Researcher: The target is the ribonuclease VapC from Actinomycetes: MIYLDSCALVKLIVREKETDALVAFLEARPEQRHVTSELAITEVARVIRRGRCGPQGQALLDEPTFTRLLQAAEKRLDATDQLAVDTTVLKAAGALEEFNIRSLDAIHLASALVLGPSLTSFVTYDDRLRQHAENRGLQATSPS

The starting nanobody, numbered sequentially like the target, is: EVQLVESGGGLVQAGGSLRLSCVASGILDIVNYMAWYRQPPGNERDWVATISDSGTKYADSVKGRFTVSRDNAKNTLYLQMNSLEPEDTATYYCWDIVFNIWGQGTLVTVSS

Folding the sequences together gives this model.
């Protein structure tokens, strides 16, 4: 299985400079299931909504483009297996010893750790989260 | 809503040609990364070709004989197969890499 955090999922919906490298990474692993957290439902939608407007609230996307991106995000998430953010995951996230891990990142890391040996890759573009995942023995990567 | 349906497979003589189609539904034109794979009888899936925004790539075994193309208006991916050989006999699948969605496949049989 390949764990994709929310920033990785956004790069598959909104073309960014890393998108081609991420797609090549996935292309090389056609048999691997894609997995994320239920948190991605919120996080991906929030990123797309923030990208609609600039810092001063000015519209940066027209309504048809914005609507299409939200629909693409829903379809991409529906095609990804989503781990529930249940009490087991929340307790595991809270118990992580890393003093500087943020709560949402802790939930992503705990969710990936719960998957066990079937997880072959942990994909993130957050440098801190990647380092924490590597320190826990995950095969963490940021294809670029 | 996002689904892939392959068609155009069949029985063809060696040296012949076929054109496969993969009809995609929904919003696949946001990120434009599609591939063709094939599974010979009793074997694993082999990569055939990829189309992306940056162009096309082909497996060495099909270069010069196969051409991948896309018609965005019909949301359809094509594989033109020329100079077919018996070793091209396989079930052909299209794959949307971004959505991780596979079609059900179409059988191509090349007789000598």
């Amino acid at each position: 299985m390949i764990y994709l955090d929310s920033c990785a999922l956004v790069k598959l919906i909104v073309r960014e400079k890393e998108t081609d490298a991420l797609v090549a990474f996935l292309e090389a692993r056609p048999e691997q299931r894609h997995v994320t957290s239920e948190l991605a439902i919120t996080e991906v939608a929030r990123v797309i909504r923030r990208g609609r407007c600039g810092p001063q609230g000015q519209a940066l996307l027209d309504e048809p483009t914005f609507t299409r991106l939200l629909q693409a995000a829903e379809k991409r998430l529906d095609a990804t297996d989503q781990l529930a953010v249940d009490t087991t995951v929340l307790k595991a996230a809270g118990a992580l010893e890393e003093f500087n891990i943020r709560s949402l990142d802790a939930i992503h890391l705990a969710s990936a750790l719960v998957l066990g040996p079937s997880l072959t890759s942990f994909v993130t573009y957050d440098d801190r989260l990647r380092q924490h995942a590597e320190n826990r023995g995950l095969q963490a990567t940021s294809p670029s | 809503e996002v689904q892939l349906v392959e068609s155009g497979g069949g029985l063809v003589q060696a040296g012949g040609s076929l054109r496969l189609s993969c009809v995609a539904s929904g919003i696949l034109d946001i990120v434009n990364y599609m591939a063709w794979y094939r599974q010979p009888p009793g074997n694993e899936r082999d990569w055939v070709a990829t189309i992306s925004d940056s162009g096309t790539k082909y497996a060495d075994s099909v270069k010069g004989r196969f051409t991948v193309s896309r018609d965005n208006a019909k949301n359809t991916l094509y594989l033109q197969m020329n100079s077919l050989e018996p070793e091209d006999t396989a079930t052909y699948y299209c794959w949307d890499i971004v959505f991780n969605i596979w079609g059900q496949g179409t059988l191509v049989t090349v007789s000598s």

Modeller: All structures and binding outcomes here are computational estimates, and none has been measured.

Researcher: The first round puts isoleucine in place of the binder's Val31, in CDR1. What happens?

Modeller: The mutation is predicted to be helpful. Valine touches the target's Leu12 and Ile13, while isoleucine also reaches Val14, Arg15 and Thr19. That wider packing probably outweighs the loss of binder Tyr33's hydrogen bond to Arg15. This becomes the best design so far.

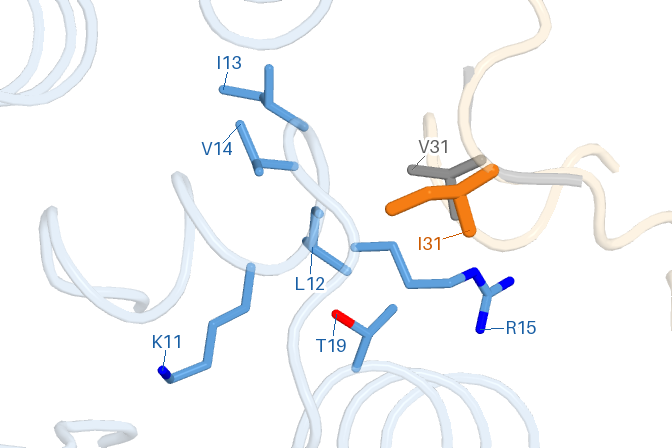
Isoleucine (orange) in place of Val31 (gray), with target residues in blue, including Leu12, Ile13 and Arg15. Only one of the repeated predictions is pictured each time, with dashes for its possible hydrogen bonds; the text goes by what most predictions agree on, which may be fewer bonds.

Researcher: On that design, what about isoleucine in place of Phe99, in CDR3?

Modeller: It underperforms in silico, so Phe99 stays. The ring lies against the target's Lys75 and Arg76, whereas isoleucine touches only Arg76. A flat ring may cover the long hydrocarbon stems of these charged residues better.

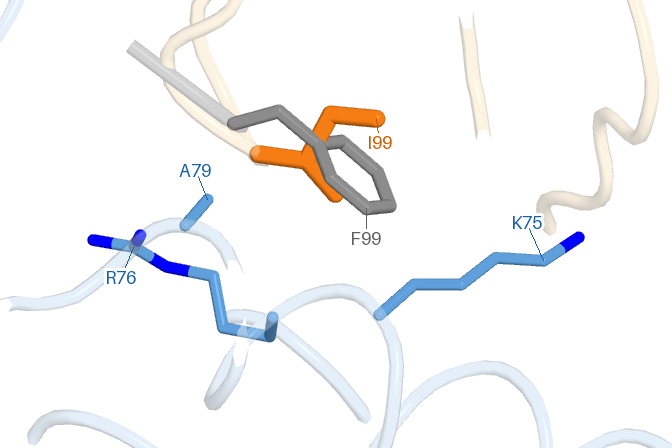
Isoleucine in place of Phe99, beside target Lys75, Arg76 and Ala79.

Researcher: And histidine in place of Thr50, in CDR2, with alanine in place of Ile97, in CDR3?

Modeller: The pair is predicted to be very harmful and is dropped. Histidine keeps threonine's hydrogen bond to target Glu27 and packs against it. Alanine retains target Val23 but gives up Leu26 and Glu27. Binder Ile31 also loses some packing, and binder Asp53 loses its salt bridge to target Arg15. Neither mutation can be blamed individually.

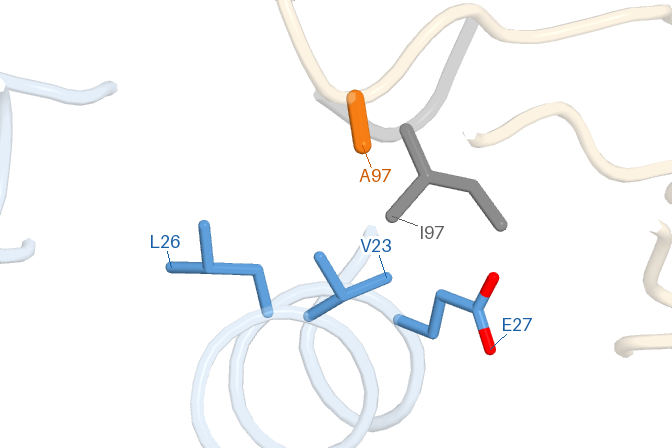
Alanine in place of Ile97, near target Val23, Leu26 and Glu27.

Researcher: Suppose histidine in place of Thr50 comes with glycine in place of Val98, in CDR3.

Modeller: That underperforms in silico and is not kept. Glycine preserves the backbone hydrogen bond to target Arg76, which needs no side chain, but loses valine's contact with target Leu12. Histidine again bonds to target Glu27, while binder Lys57 loses its salt bridge there. Either loss could matter.

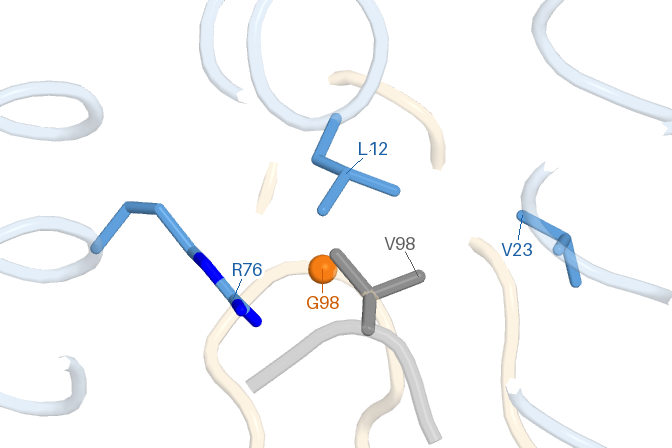
Glycine in place of Val98, near target Leu12, Val23 and Arg76.

Researcher: What about glutamate in place of Ile31, with serine in place of Lys57, in CDR2?

Modeller: Predicted to be severely harmful, the pair is rejected. No reliable binding arrangement emerges, so new contacts cannot be read. Plausibly, a charge suits the oily patch at target Leu12 and Ile13 poorly, and serine cannot reproduce lysine's salt bridge to target Glu27.

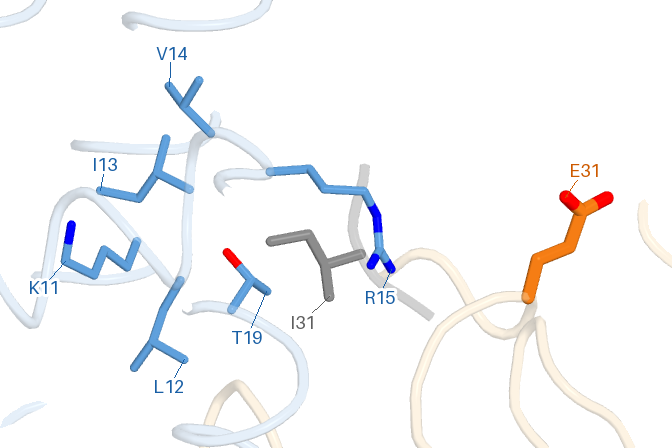
Glutamate in place of Ile31, overlaid on the earlier design's pose near target Leu12, Ile13 and Arg15.

Researcher: Next is serine in place of Tyr33, in CDR1, with phenylalanine in place of Trp95, in CDR3.

Modeller: This underperforms badly in silico and is discarded, with the binder's placement left uncertain. Tyr33 ordinarily bonds to target Asp20 and touches Val23, while Trp95 covers target Glu27 and Pro30. Shrinking both may remove too much contact surface.

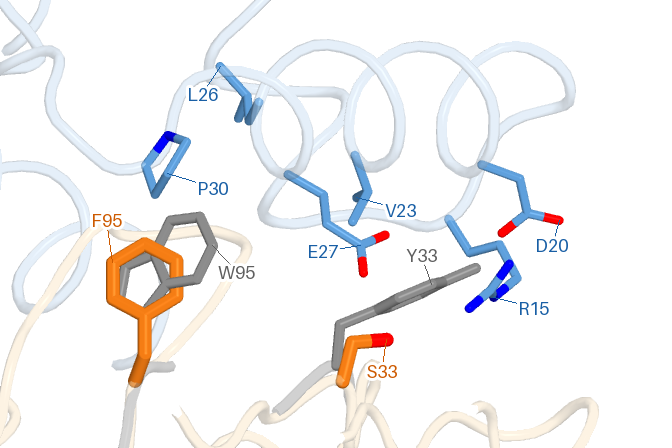
Serine in place of Tyr33 and phenylalanine in place of Trp95, overlaid on the earlier pose near target Asp20, Val23, Glu27 and Pro30.

Researcher: How does alanine in place of Ile97 fare with glycine in place of Val98?

Modeller: Together they outperform the best design so far in silico, and both are carried forward. Alanine touches only target Val23, and glycine keeps just the backbone bond to Arg76. Meanwhile binder Ile31 gains a backbone hydrogen bond to target Arg15, though it leaves Ile13, and binder Tyr33 moves its hydrogen bond from Asp20 to Glu27. A slimmer CDR3 may let CDR1 settle differently. Each mutation fared poorly alongside His50, so the combination seems to matter.

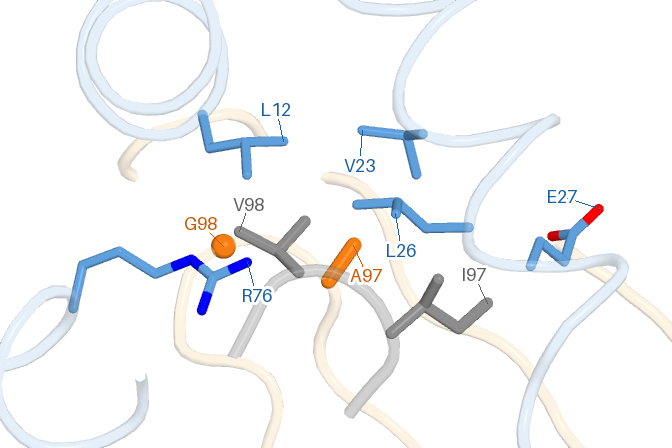
Alanine in place of Ile97 and glycine in place of Val98, near target Leu12, Val23, Leu26 and Arg76.

Researcher: From there, what about valine in place of Ile31, plus histidine in place of Thr50?

Modeller: The prediction is that this is harmful, and neither is adopted. Valine keeps target Leu12, Thr19 and the backbone bond to Arg15, but no longer packs against Arg15, consistent with the earlier preference for isoleucine. Histidine contacts target Glu27 much as threonine does. Binder Trp47 gains a hydrogen bond to that glutamate, while binder Lys57 loses its salt bridge.

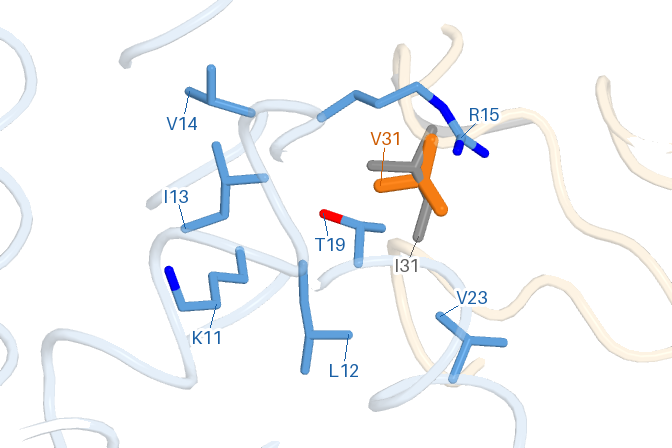
Valine in place of Ile31, near target Leu12, Arg15 and Thr19.

Researcher: And tryptophan in place of the binder's Ile27, in CDR1, with arginine in place of Tyr33?

Modeller: They underperform by a wide margin in silico and are set aside. The complex has no dependable pose. Ile27 normally rests against target Arg68, and Tyr33 against Val23 and Glu27. Tryptophan may be too bulky, or a flexible arginine may replace the ring poorly, despite the nearby acids.

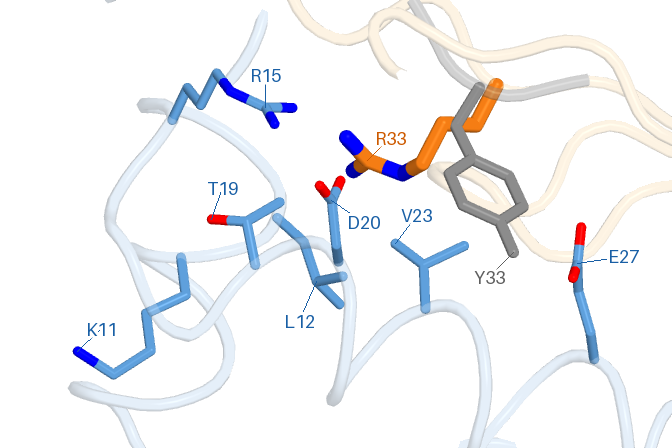
Arginine in place of Tyr33, near target Asp20, Val23 and Glu27.

Researcher: What does lysine in place of Trp95 do alone?

Modeller: It is predicted to be strongly harmful, so Trp95 remains. Lysine makes a salt bridge with target Glu27 but forfeits the ring's packing on Val23 and Glu27. The binder shifts, and its Ile31 loses target Leu12, Thr19 and the bond to Arg15. Pairing charges apparently cannot replace the support of a broad ring.

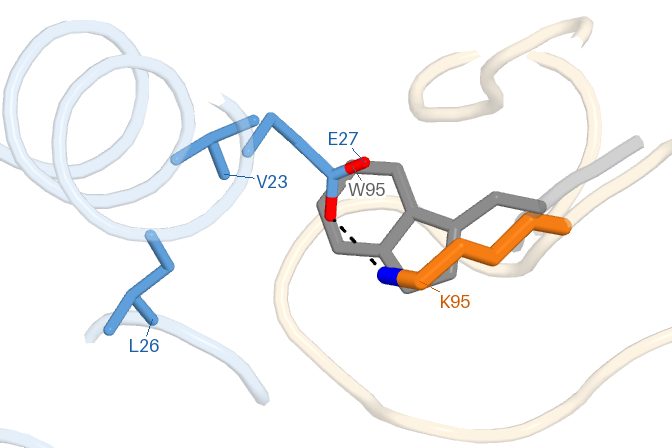
Lysine in place of Trp95, beside target Val23, Leu26 and Glu27.

Researcher: What about tryptophan in place of Tyr33, with histidine in place of Thr50?

Modeller: This pair is predicted to be helpful, giving a new best design so far. Like tyrosine, tryptophan touches target Val23 and Glu27 and hydrogen-bonds to Glu27, but it also covers Asp20 and Ala24 along the helix. Histidine maintains position 50's contacts with Glu27, and binder Trp47 again gains a bond there as Lys57 loses its salt bridge. The larger ring is a plausible cause, though the mutations arrive together.

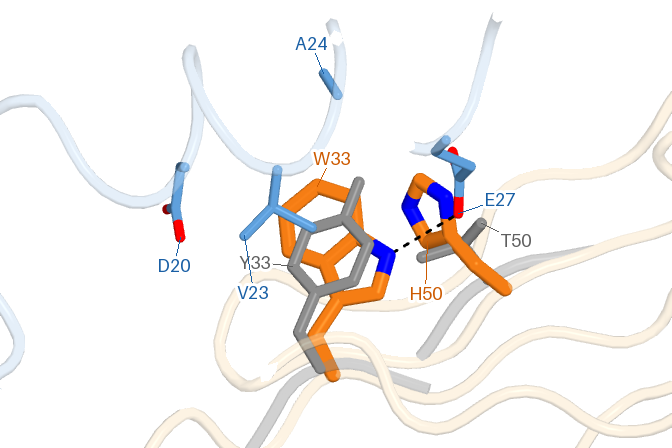
Tryptophan in place of Tyr33 and histidine in place of Thr50, beside target Asp20, Val23, Ala24 and Glu27.

Researcher: With those included, how does phenylalanine in place of Trp33 compare?

Modeller: It underperforms heavily in silico, and tryptophan stays. Phenylalanine still touches target Val23 and Glu27, but misses Asp20 and Ala24 and has no donor for the hydrogen bond. This isolated mutation suggests that being aromatic is not enough here.

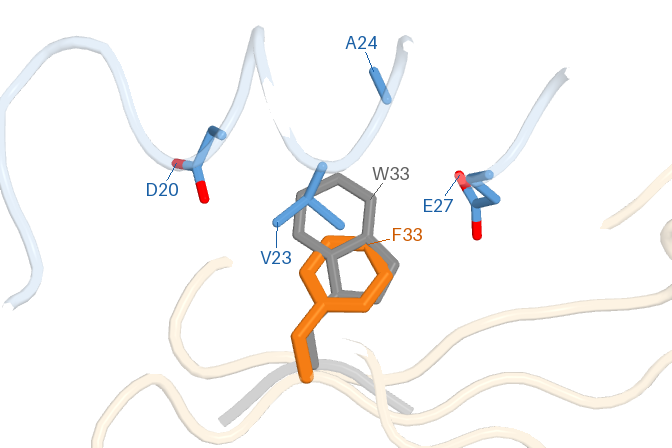
Phenylalanine in place of Trp33, beside target Asp20, Val23, Ala24 and Glu27.

Researcher: And tyrosine in place of Trp33, with alanine in place of Gly98?

Modeller: That is predicted to be harmful and is not retained. Tyrosine keeps the hydrogen bond to target Glu27, perhaps why the setback is smaller than with phenylalanine, but also misses Asp20 and Ala24. Alanine only grazes target Leu12 and Arg76, without glycine's backbone bond. Both mutations could contribute.

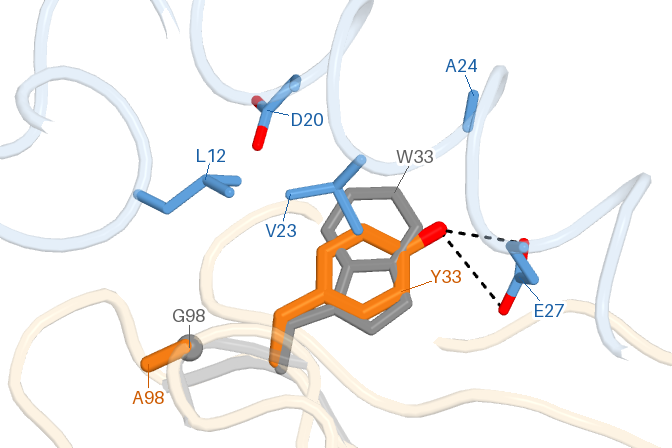
Tyrosine in place of Trp33 and alanine in place of Gly98, near target Leu12, Asp20, Val23 and Glu27.

Researcher: Suppose tyrosine in place of Trp33 is paired with glutamine in place of Ile31.

Modeller: In silico it underperforms drastically and is dropped, with no trustworthy pose to inspect. Isoleucine currently packs against target Leu12, Ile13 and Thr19, a largely nonpolar surface that may suit an amide poorly. The smaller ring at binder position 33 could compound that.

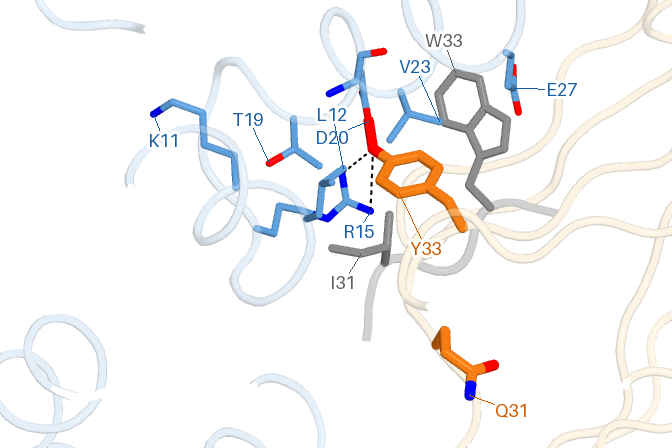
Glutamine in place of Ile31 and tyrosine in place of Trp33, near target Leu12, Thr19, Val23 and Glu27.

Researcher: What about leucine in place of Ile31, with arginine in place of Trp33?

Modeller: These are predicted to be very harmful, so nothing is carried forward. The binder's position is again unresolved. Leucine is hydrophobic like isoleucine but branches differently, while arginine removes the ring covering the target helix. Both arginine variants at position 33 lack a clear pose, which casts suspicion on it without clearing leucine.

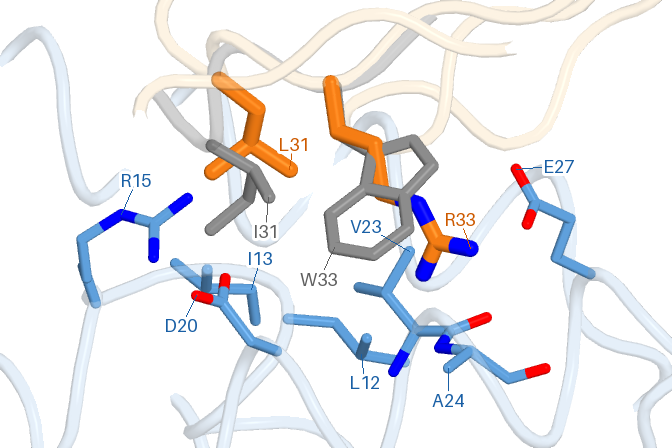
Leucine in place of Ile31 and arginine in place of Trp33, overlaid on the earlier pose near target Leu12, Ile13, Val23 and Glu27.

Researcher: How about tryptophan in place of Phe99?

Modeller: It underperforms sharply in silico, and Phe99 is kept. Both rings lie against target Ala72 and Lys75, so the contacts do not explain the difference.

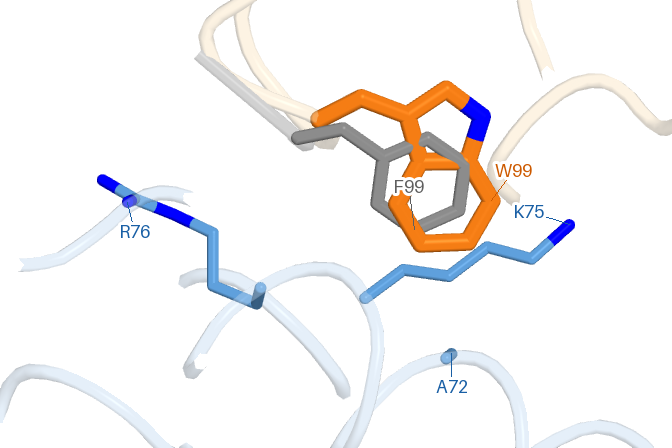
Tryptophan in place of Phe99, beside target Ala72, Lys75 and Arg76.

Researcher: And tyrosine in place of Ile31, with leucine in place of Phe99?

Modeller: The combination is predicted to be highly harmful and is rejected. Tyrosine touches target Arg15, Thr19 and Val23 and hydrogen-bonds to Asp20, but abandons Leu12, Ile13 and the backbone bond to Arg15. Leucine merely brushes target Ala72, Lys75 and their neighbours. The new contacts apparently do not make up for the lost ones.

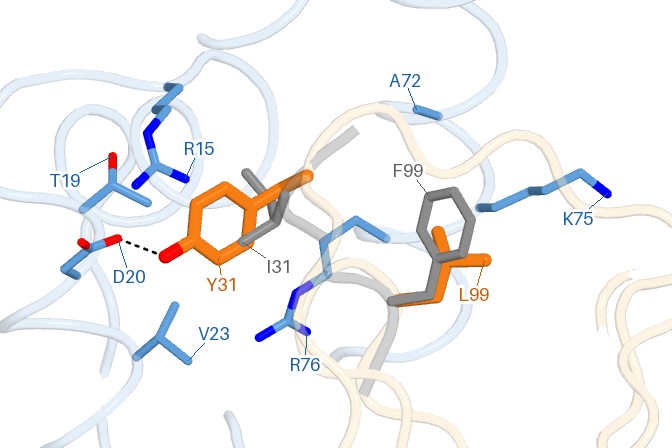
Tyrosine in place of Ile31 and leucine in place of Phe99, near target Arg15, Asp20, Ala72 and Lys75.

Researcher: Which design comes out best overall?

Modeller: The one carrying Ile31, Trp33, His50, Ala97 and Gly98. It far outperforms the starting nanobody in silico, with a confidently predicted interface. Its sequence is: EVQLVESGGGLVQAGGSLRLSCVASGILDIINWMAWYRQPPGNERDWVAHISDSGTKYADSVKGRFTVSRDNAKNTLYLQMNSLEPEDTATYYCWDAGFNIWGQGTLVTVSS

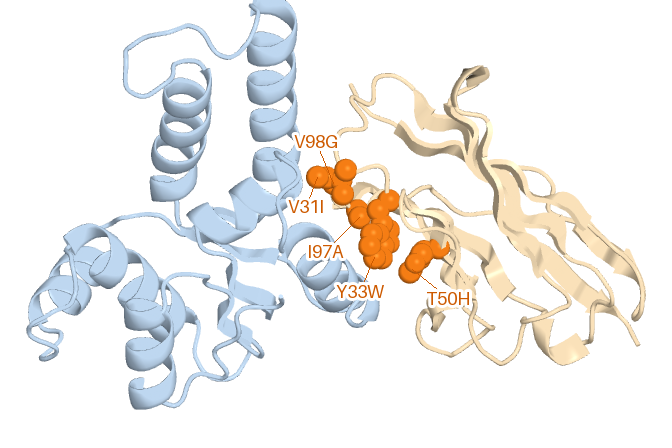
The final complex, with the target pale blue, the binder pale orange and side chains that differ from the start as orange spheres.

Researcher: What does this target want from a binder?

Modeller: The predictions favor broad aromatic cover of the target helix from Asp20 to Glu27. Binder Trp33 supplies that cover and a hydrogen bond, with Trp95 alongside. Binder Trp47 and His50 also bond to Glu27, although histidine's own benefit is unproven. At binder position 31, they favor isoleucine against target Leu12, Ile13 and Thr19. In CDR3, they favor small Ala97 and Gly98 together, preserving the backbone bond to target Arg76, followed by phenylalanine against Ala72 and Lys75.

They argue against smaller or charged replacements for Trp33 and Trp95, and against isoleucine or tryptophan at binder position 99. Polar or bulky residues at position 31 also look unpromising, though they appear only in paired mutations. Overall, well-fitted packing seems to matter more than an extra salt bridge.